# Side-chain swaps in a minibinder against a mycobacterial DUF222 protein

An arginine reaches out from a strand of the target, a DUF222 domain-containing protein from an unclassified Mycobacterium. Beside it lie a valine, a leucine and a loop carrying another arginine. A 65-residue minibinder of two helices rests against this surface.

Target sequence: MNVSQVSQVTQKLQVARNLVAQGWIAGGHVSLGTDGLRRYCARGALNKAFFGRATSQAEMTPDDELRLAQRLLAEAMHGSVLDGSDATAIRHAISTWNDSRAGRNPKAHVLAAFDMAIAECQRLEAHAE

Starting binder: SKQEEFDKKFAKNFKKLRKQLVKKAKKLGISPEVGKAILKRFNKKQAELLEKFDELFAKLEKKNQ

The predicted pose of the binder on its target:
Amino acid sequence: MNVSQVSQVTQKLQVARNLVAQGWIAGGHVSLGTDGLRRYCARGALNKAFFGRATSQAEMTPDDELRLAQRLLAEAMHGSVLDGSDATAIRHAISTWNDSRAGRNPKAHVLAAFDMAIAECQRLEAHAE
Amino acid sequence: SKQEEFDKKFAKNFKKLRKQLVKKAKKLGISPEVGKAILKRFNKKQAELLEKFDELFAKLEKKNQ
Repeated sequence: MNVSQVSQVTQKLQVARNLVAQGWIAGGHVSLGTDGLRRYCARGALNKAFFGRATSQAEMTPDDELRLAQRLLAEAMHGSVLDGSDATAIRHAISTWNDSRAGRNPKAHVLAAFDMAIAECQRLEAHAE
Repeated sequence: SKQEEFDKKFAKNFKKLRKQLVKKAKKLGISPEVGKAILKRFNKKQAELLEKFDELFAKLEKKNQ
């Protein structure tokens, strides 16, 4: 991927992070809070950032920028390299990790994972041709 | 606004439907695993519908500008 593509991934991760910062959920891509604010899981926030819809079916179509964003986020969540995992496994890893955060301060954990993914994407951006 | 009025009704109606779904699943003796899968599908449908209405309201706001 070229530097422009990696920069777009960094920007999309930042947008998704801001959506989760506004409101986080487990067990769904997006929901309506009692305060009228939309709340997102990590996967739904990323879809919203890329496609304008947290429930977008475009997530299923191959896209190098989306796949990089998903991989970096999943690896940040799990603290390990997932280079052998396919796109379906990566998406499930994100959802499973997100949904297991319920009950404590789950938003902070998800935001930390986004921050780690953003930092790694920025590192890749600095090394891109 | 019209969207704020819609949001209030949407949230109220889906909260009610979710309660009814949980109550019916419990009455039928549905396992926790199956009940969890049913709620996951319910939440997915709610999310899809919410976003369709968000797009509709965005389109209507554009038309009125």

All structures and outcomes here are computed predictions, judged at the interface rather than measured. Each variant is made from the parent, the best design so far, and every swap is in the binder.

## Alanine 11 to isoleucine, lysine 44 to arginine, glutamate 61 to arginine

Ala11, on the first helix, only grazes target Leu32. Lys44 and Glu61, on the second, have no lasting contacts. Together, these swaps are predicted to make the binder bind better, and this variant becomes the parent.

Ile11 settles against target Leu32, and Arg44 against target His29, while Arg61 stays free. Burying more nonpolar surface may help, but no single swap can take the credit.

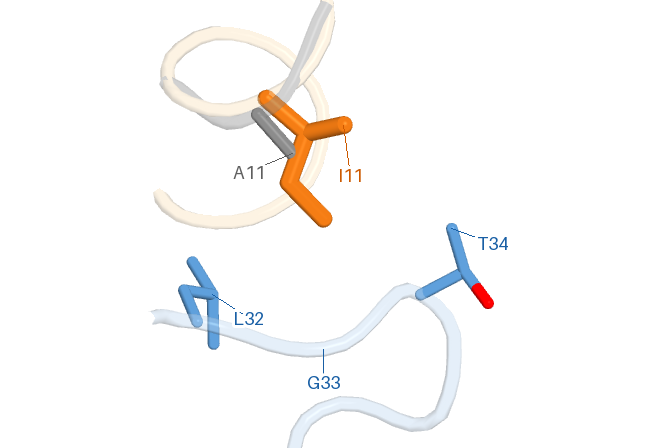
Alanine 11 to isoleucine beside target Leu32 and Thr34, with the old side chain gray, the new one orange and target residues blue. In every panel, a dashed line is a polar contact in that particular model; a bond that most other predictions lack is treated as absent in the text.

## Aspartate 7 to glutamine, glutamate 51 to methionine, aspartate 54 to tryptophan

From different helices, Asp7 and Asp54 form salt bridges with target Arg38, and Asp7 also touches target Leu32. Glu51 lies against target Val30, Arg53 and Ala54, hydrogen-bonding to Thr55 and the backbone of Ala54 and Thr55. Looking at these swaps, the predicted binding verdict is strongly unfavorable.

The binder has no reliable placement. Removing so much negative charge probably leaves the target's arginine and loop without suitable partners.

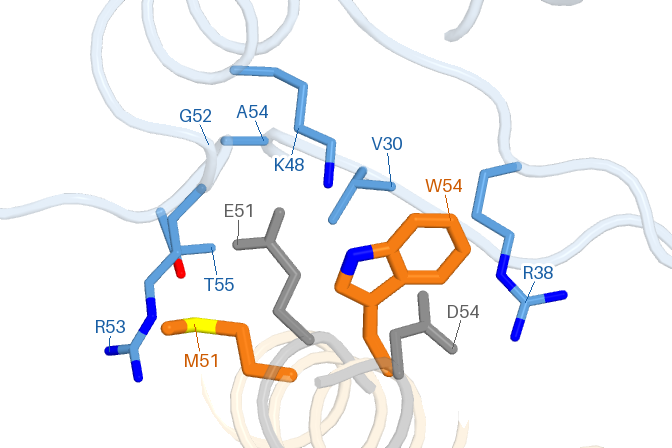
Glutamate 51 to methionine and aspartate 54 to tryptophan, laid onto the parent's pose near target Arg38, Arg53 and Thr55.

## Aspartate 54 to glutamate, glutamate 55 to aspartate

These second-helix acids pair with target Arg38 and Arg53, respectively. Against the target, the exchanged form is predicted to perform far worse than the parent.

The salt bridges survive, although binder Leu50 loses touch with target Ser31 and Arg38. Since charge is unchanged, side-chain reach may matter, but the contacts do not explain so large a loss.

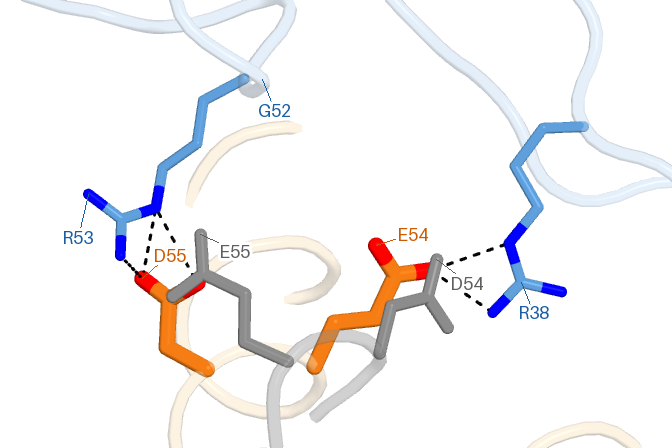
Aspartate 54 to glutamate and glutamate 55 to aspartate, with target Arg38 and Arg53.

## Aspartate 7 to glutamate, arginine 61 to glutamate, asparagine 64 to glutamine

Asp7 meets target Leu32 and Arg38, while Arg61 and Asn64, near the binder's end, have no regular partner. In the model, these swaps probably impair binding.

Glu7 keeps the same contacts, positions 61 and 64 remain free, and binder Leu50 slips off target Arg38. The longer acid may fit less neatly, though the charge reversal at 61 could also contribute.

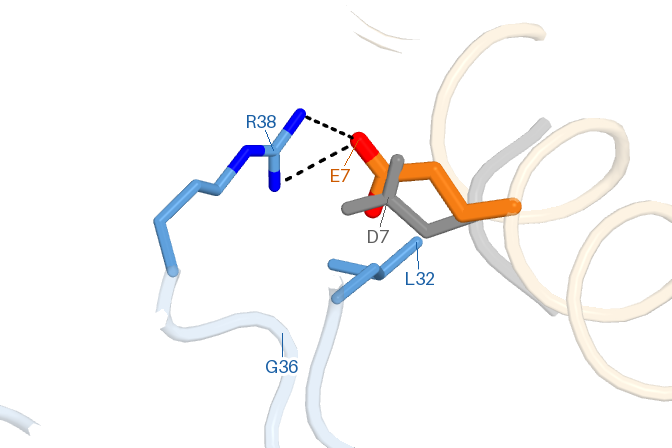
Aspartate 7 to glutamate beside target Leu32 and Arg38.

## Isoleucine 11 to alanine, lysine 40 to aspartate, glutamate 51 to aspartate

Ile11 rests on target Leu32, Glu51 spans target Val30 and the loop, and Lys40, on the second helix, holds no contact. These swaps are expected to make the binder bind much worse.

Ala11 still touches target Leu32, and Asp40 is free. Asp51 keeps the hydrogen bonds but misses target Val30, suggesting that it is too short. New contacts from binder Lys8, Leu50 and Asp54 to target Asp35, Val30 and Lys48, respectively, do not compensate.

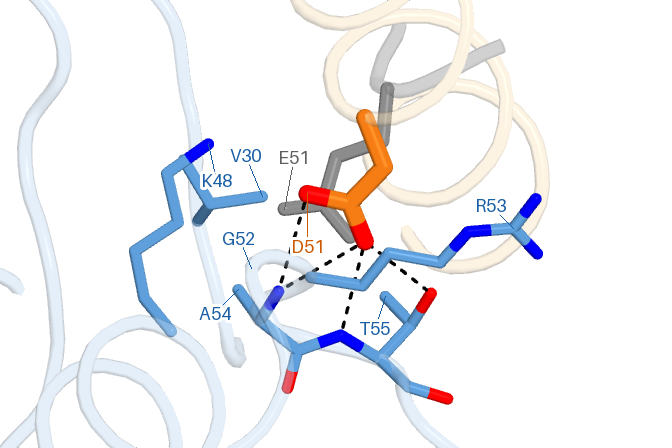
Glutamate 51 to aspartate among target Val30, Lys48, Ala54 and Thr55.

## Glutamine 3 to arginine, leucine 50 to arginine

Gln3, early in the first helix, brushes target Arg38. Leu50, on the second, nestles against target Ser31, Leu32 and Arg38. For this pair, the computed binding verdict is strongly unfavorable.

No dependable arrangement emerges. Both swaps bring positive charge near target Arg38, and one removes a hydrophobic side chain, so repulsion and poorer packing are plausible causes.

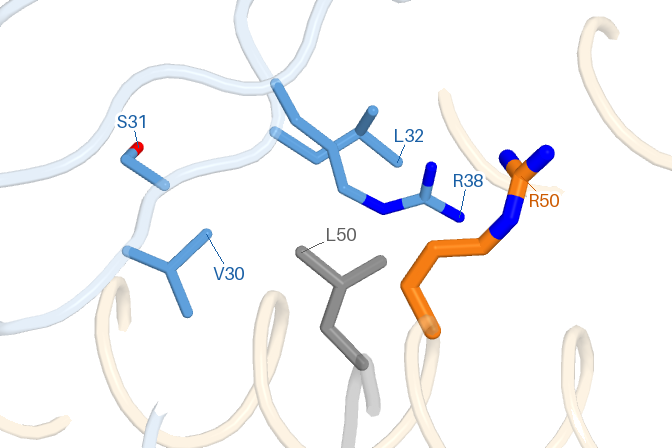
Leucine 50 to arginine beside target Ser31, Leu32 and Arg38.

## Glutamate 51 to aspartate, glutamate 55 to valine

Glu51 engages target Val30 and the loop, while Glu55 pairs with target Arg53. The form with both swaps is predicted to perform worse than the parent.

Asp51 again retains the hydrogen bonds and loses target Val30. Val55 touches target Arg53 but cannot form a salt bridge. This variant alone cannot separate those losses.

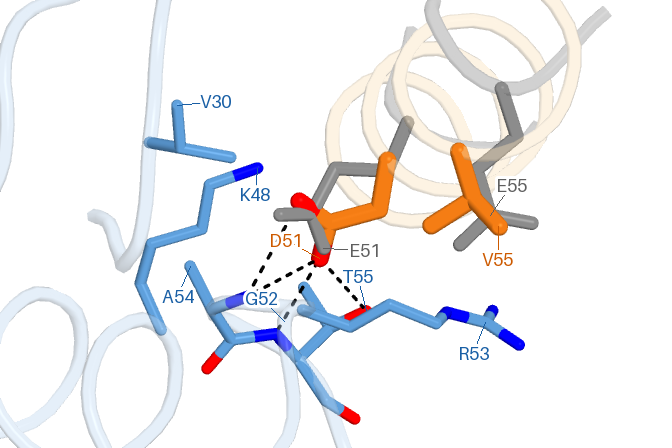
Glutamate 51 to aspartate and glutamate 55 to valine, with target Val30, Arg53 and Thr55.

## Aspartate 7 to threonine, leucine 56 to lysine

Asp7 touches target Leu32 and pairs with target Arg38, whereas Leu56, on the second helix, has no stable contact. By prediction, these swaps probably impair binding severely.

Thr7 keeps the packing but loses the salt bridge, and Lys56 remains free. The missing charge pair is a likely cause, although replacing Leu56 could also disturb the binder's own fold.

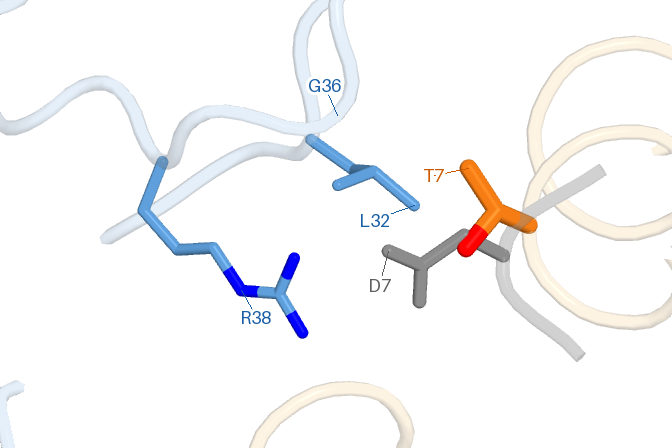
Aspartate 7 to threonine beside target Leu32 and Arg38.

## Alanine 47 to threonine, glutamate 51 to aspartate

Ala47 sits against target Val30, one helical turn from Glu51 and its hydrogen bonds to the loop. These swaps make the modelled binder bind far worse.

Its position on the target is uncertain. Branched threonine may crowd a space suited to alanine, adding to the cost of the shorter acid.

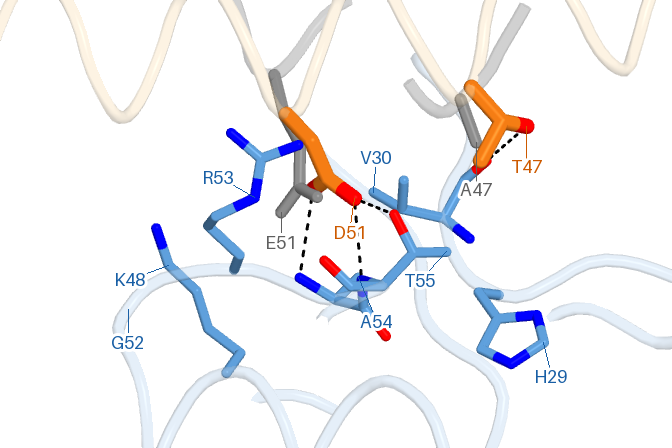
Alanine 47 to threonine and glutamate 51 to aspartate, with target His29, Val30 and Thr55.

## Lysine 15 to glutamate, alanine 47 to glutamine, glutamate 51 to histidine

Lys15, on the first helix, skims target Thr34. Ala47 and Glu51 share target Val30, with Glu51 also holding the loop. For this combination, the predicted binding verdict is strongly unfavorable.

The model offers no trustworthy contacts. Glutamine may be too large at 47, and histidine is probably a poor substitute for a carboxylate accepting backbone hydrogen bonds.

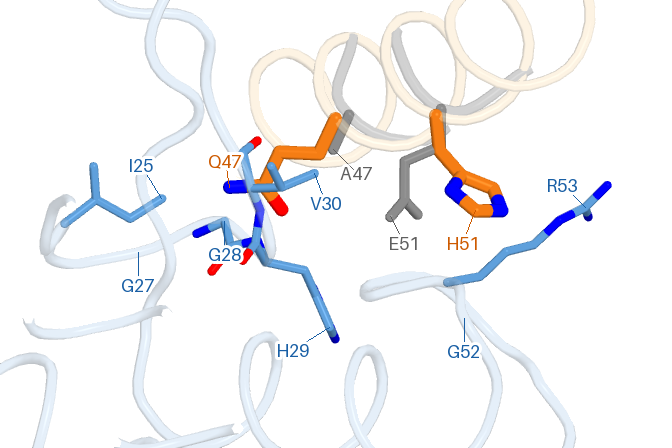
Alanine 47 to glutamine and glutamate 51 to histidine, laid onto the parent's pose near target His29, Val30 and Arg53.

## Glutamine 3 to isoleucine, glutamate 48 to tyrosine, glutamate 55 to glutamine

Gln3 lightly meets target Arg38, Glu48 leans from the second helix onto target Thr55, and Glu55 pairs with target Arg53. This form is expected to perform far worse than the parent.

It cannot be placed with confidence. A bulky tyrosine beside the loop might interfere, but the cause remains unresolved.

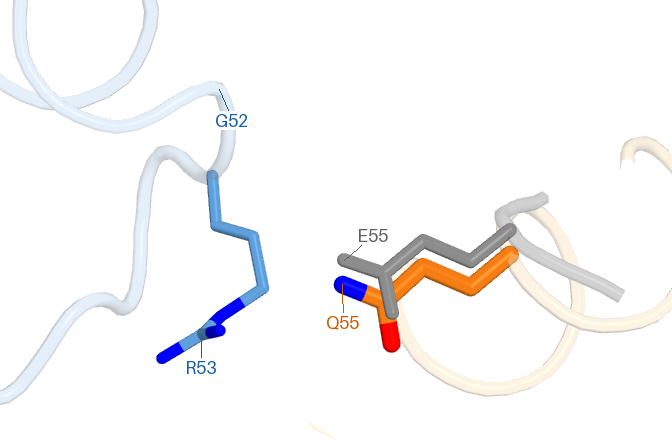
Glutamate 55 to glutamine beside target Gly52 and Arg53.

## Glutamine 20 to lysine, glutamate 55 to valine

Gln20, on the first helix, has no persistent contact, while Glu55 forms its salt bridge with target Arg53. These swaps probably make no difference to predicted binding, and the parent stays.

Lys20 is free, and Val55 scarcely reaches target Arg53. That salt bridge therefore seems dispensable, which points to Asp51 as the likelier problem in the earlier Val55 variant.

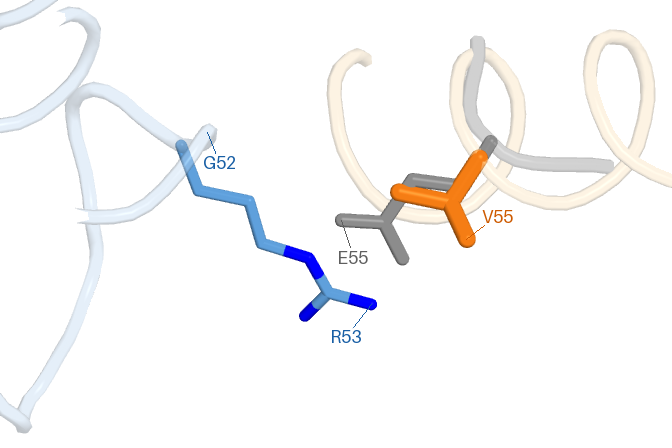
Glutamate 55 to valine beside target Gly52 and Arg53.

## Lysine 15 to tyrosine, aspartate 54 to asparagine, glutamate 55 to leucine

Lys15 grazes target Thr34, while Asp54 and Glu55 pair with target Arg38 and Arg53. These swaps are predicted to make the binder bind much worse.

No convincing bound position appears. Because position 55 can apparently give up its charge, suspicion falls on neutral Asn54, though Tyr15 and Leu55 cannot be cleared.

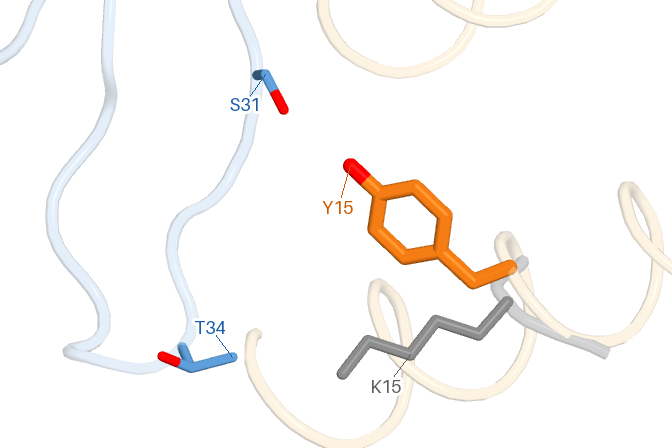
Lysine 15 to tyrosine, laid onto the parent's pose near target Ser31 and Thr34.

## Alanine 47 to isoleucine, leucine 50 to glutamate, glutamate 55 to aspartate

Ala47 and Leu50 cover the target strand from Val30 to Leu32, and Glu55 meets target Arg53. Looking at these swaps, the modelled binding verdict is strongly unfavorable.

The complex is too uncertain to interpret. Isoleucine may crowd the strand, and burying glutamate against nonpolar surface usually costs favorable interactions with water.

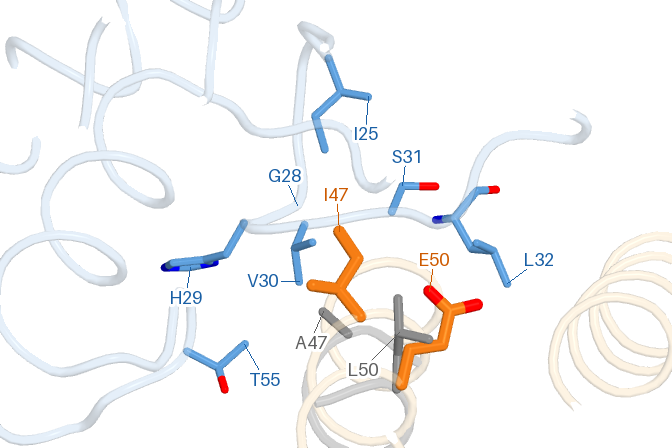
Alanine 47 to isoleucine and leucine 50 to glutamate, laid onto the parent's pose near target Val30, Ser31 and Leu32.

## Aspartate 7 to valine, alanine 47 to tryptophan

Asp7 contacts target Leu32 and Arg38, and Ala47 fits against target Val30. According to the computation, this pair probably impairs binding greatly.

The binder finds no reliable seat. Valine cannot supply a salt bridge, and tryptophan likely overfills the space at 47, so either swap could be responsible.

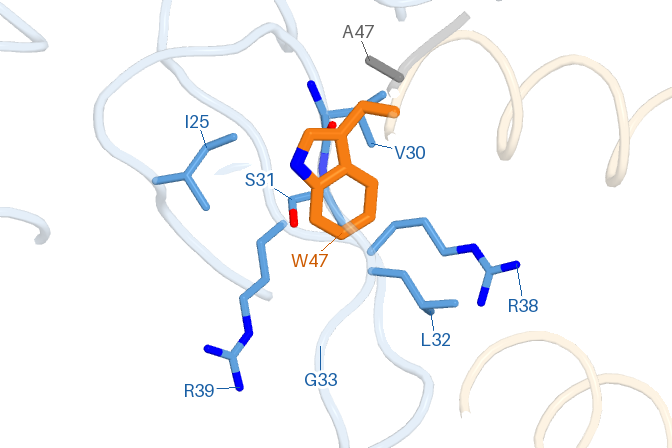
Alanine 47 to tryptophan, laid onto the parent's pose near target Val30, Leu32 and Arg38.

## Leucine 50 to tyrosine, aspartate 54 to glutamate, glutamate 55 to lysine

Leu50 lies against target Ser31, Leu32 and Arg38, while Asp54 and Glu55 pair with the target's arginines. This form is predicted to perform far worse than the parent.

Its placement is unresolved. Larger residues at 50 and 54 may spoil the fit around target Arg38, and Lys55 could repel target Arg53.

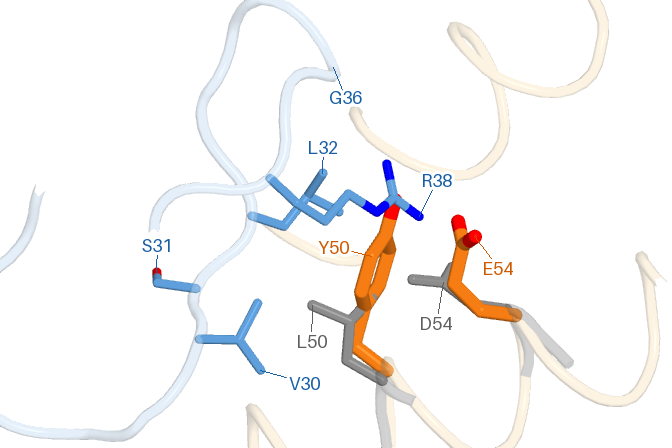
Leucine 50 to tyrosine and aspartate 54 to glutamate, laid onto the parent's pose near target Leu32 and Arg38.

## Isoleucine 11 to alanine, glutamate 51 to aspartate

Ile11 touches target Leu32, and Glu51 reaches target Val30 and the loop. Shortening both probably impairs predicted binding.

Ala11 still meets target Leu32, and Asp51 keeps its hydrogen bonds but loses target Val30. Binder Leu50 gains that valine, and binder Asp54 pairs with target Lys48. Every Asp51 variant has fallen behind, suggesting that glutamate's reach matters. The earlier version that also carries Asp40 fares worse still, for reasons the contacts leave unclear.

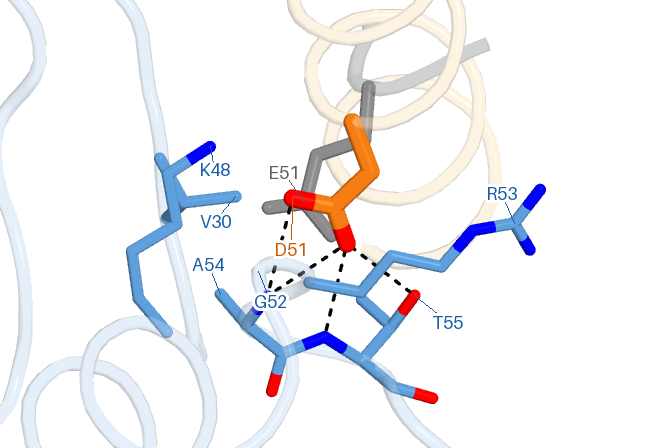
Glutamate 51 to aspartate with target Val30, Lys48, Arg53 and Thr55.

## Leucine 28 to lysine, lysine 40 to aspartate

Neither Leu28, on the first helix, nor Lys40, on the second, keeps contact with the target. For these swaps, the predicted binding verdict is favorable, and this variant becomes the parent.

The new residues also lack lasting contacts, so direct interactions do not explain the gain. An effect within the binder is possible. Since Asp40 earlier accompanies a deeper loss, any benefit may come from Lys28 or depend on the combination.

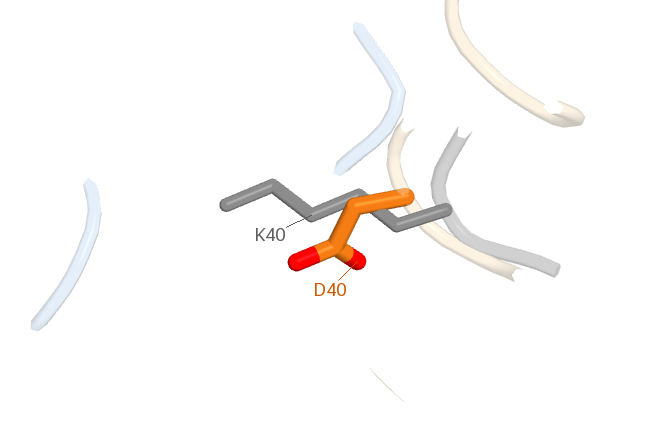
Lysine 40 to aspartate, with no target residue close enough to be drawn.

## The resulting design

The best design carries alanine 11 to isoleucine, leucine 28 to lysine, lysine 40 to aspartate, lysine 44 to arginine and glutamate 61 to arginine. It is predicted to bind far better than the start, with a confidently modelled interface.

Final binder: SKQEEFDKKFIKNFKKLRKQLVKKAKKKGISPEVGKAILDRFNRKQAELLEKFDELFAKLRKKNQ

Binder Phe10 and Ile11 both rest on target Leu32, and Ile11 also reaches target Thr34. The contacts of binder Arg44 with target His29 and binder Leu50 with target Arg38 are absent, so neither seems essential.

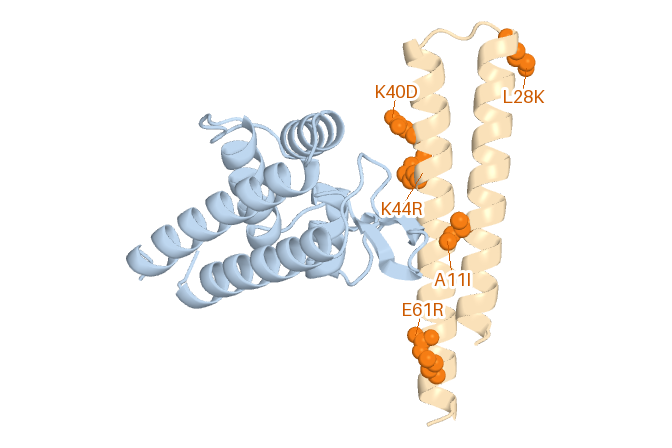
The whole final complex, with the target pale blue, the binder pale orange and side chains that differ from the start as orange spheres.

## What this target wants from a binder

The predictions favor short acids at binder positions 7 and 54, paired with target Arg38, and glutamate at 51, long enough to touch target Val30 while hydrogen-bonding to the loop. Over the target's strand, they favor nonpolar side chains of matched size: small Ala47, Leu50, and Ile11 beside Phe10. Binder Glu48 is retained against target Thr55, while position 55 appears more forgiving and accepts valine.

The predictions discourage bulk at 47, charged or aromatic residues at 50, and neutralizing or resizing the acids at 7, 51 and 54. Because the swaps come in groups, these preferences are inferences, but they suggest that preserving charge is not enough when a side chain's length changes.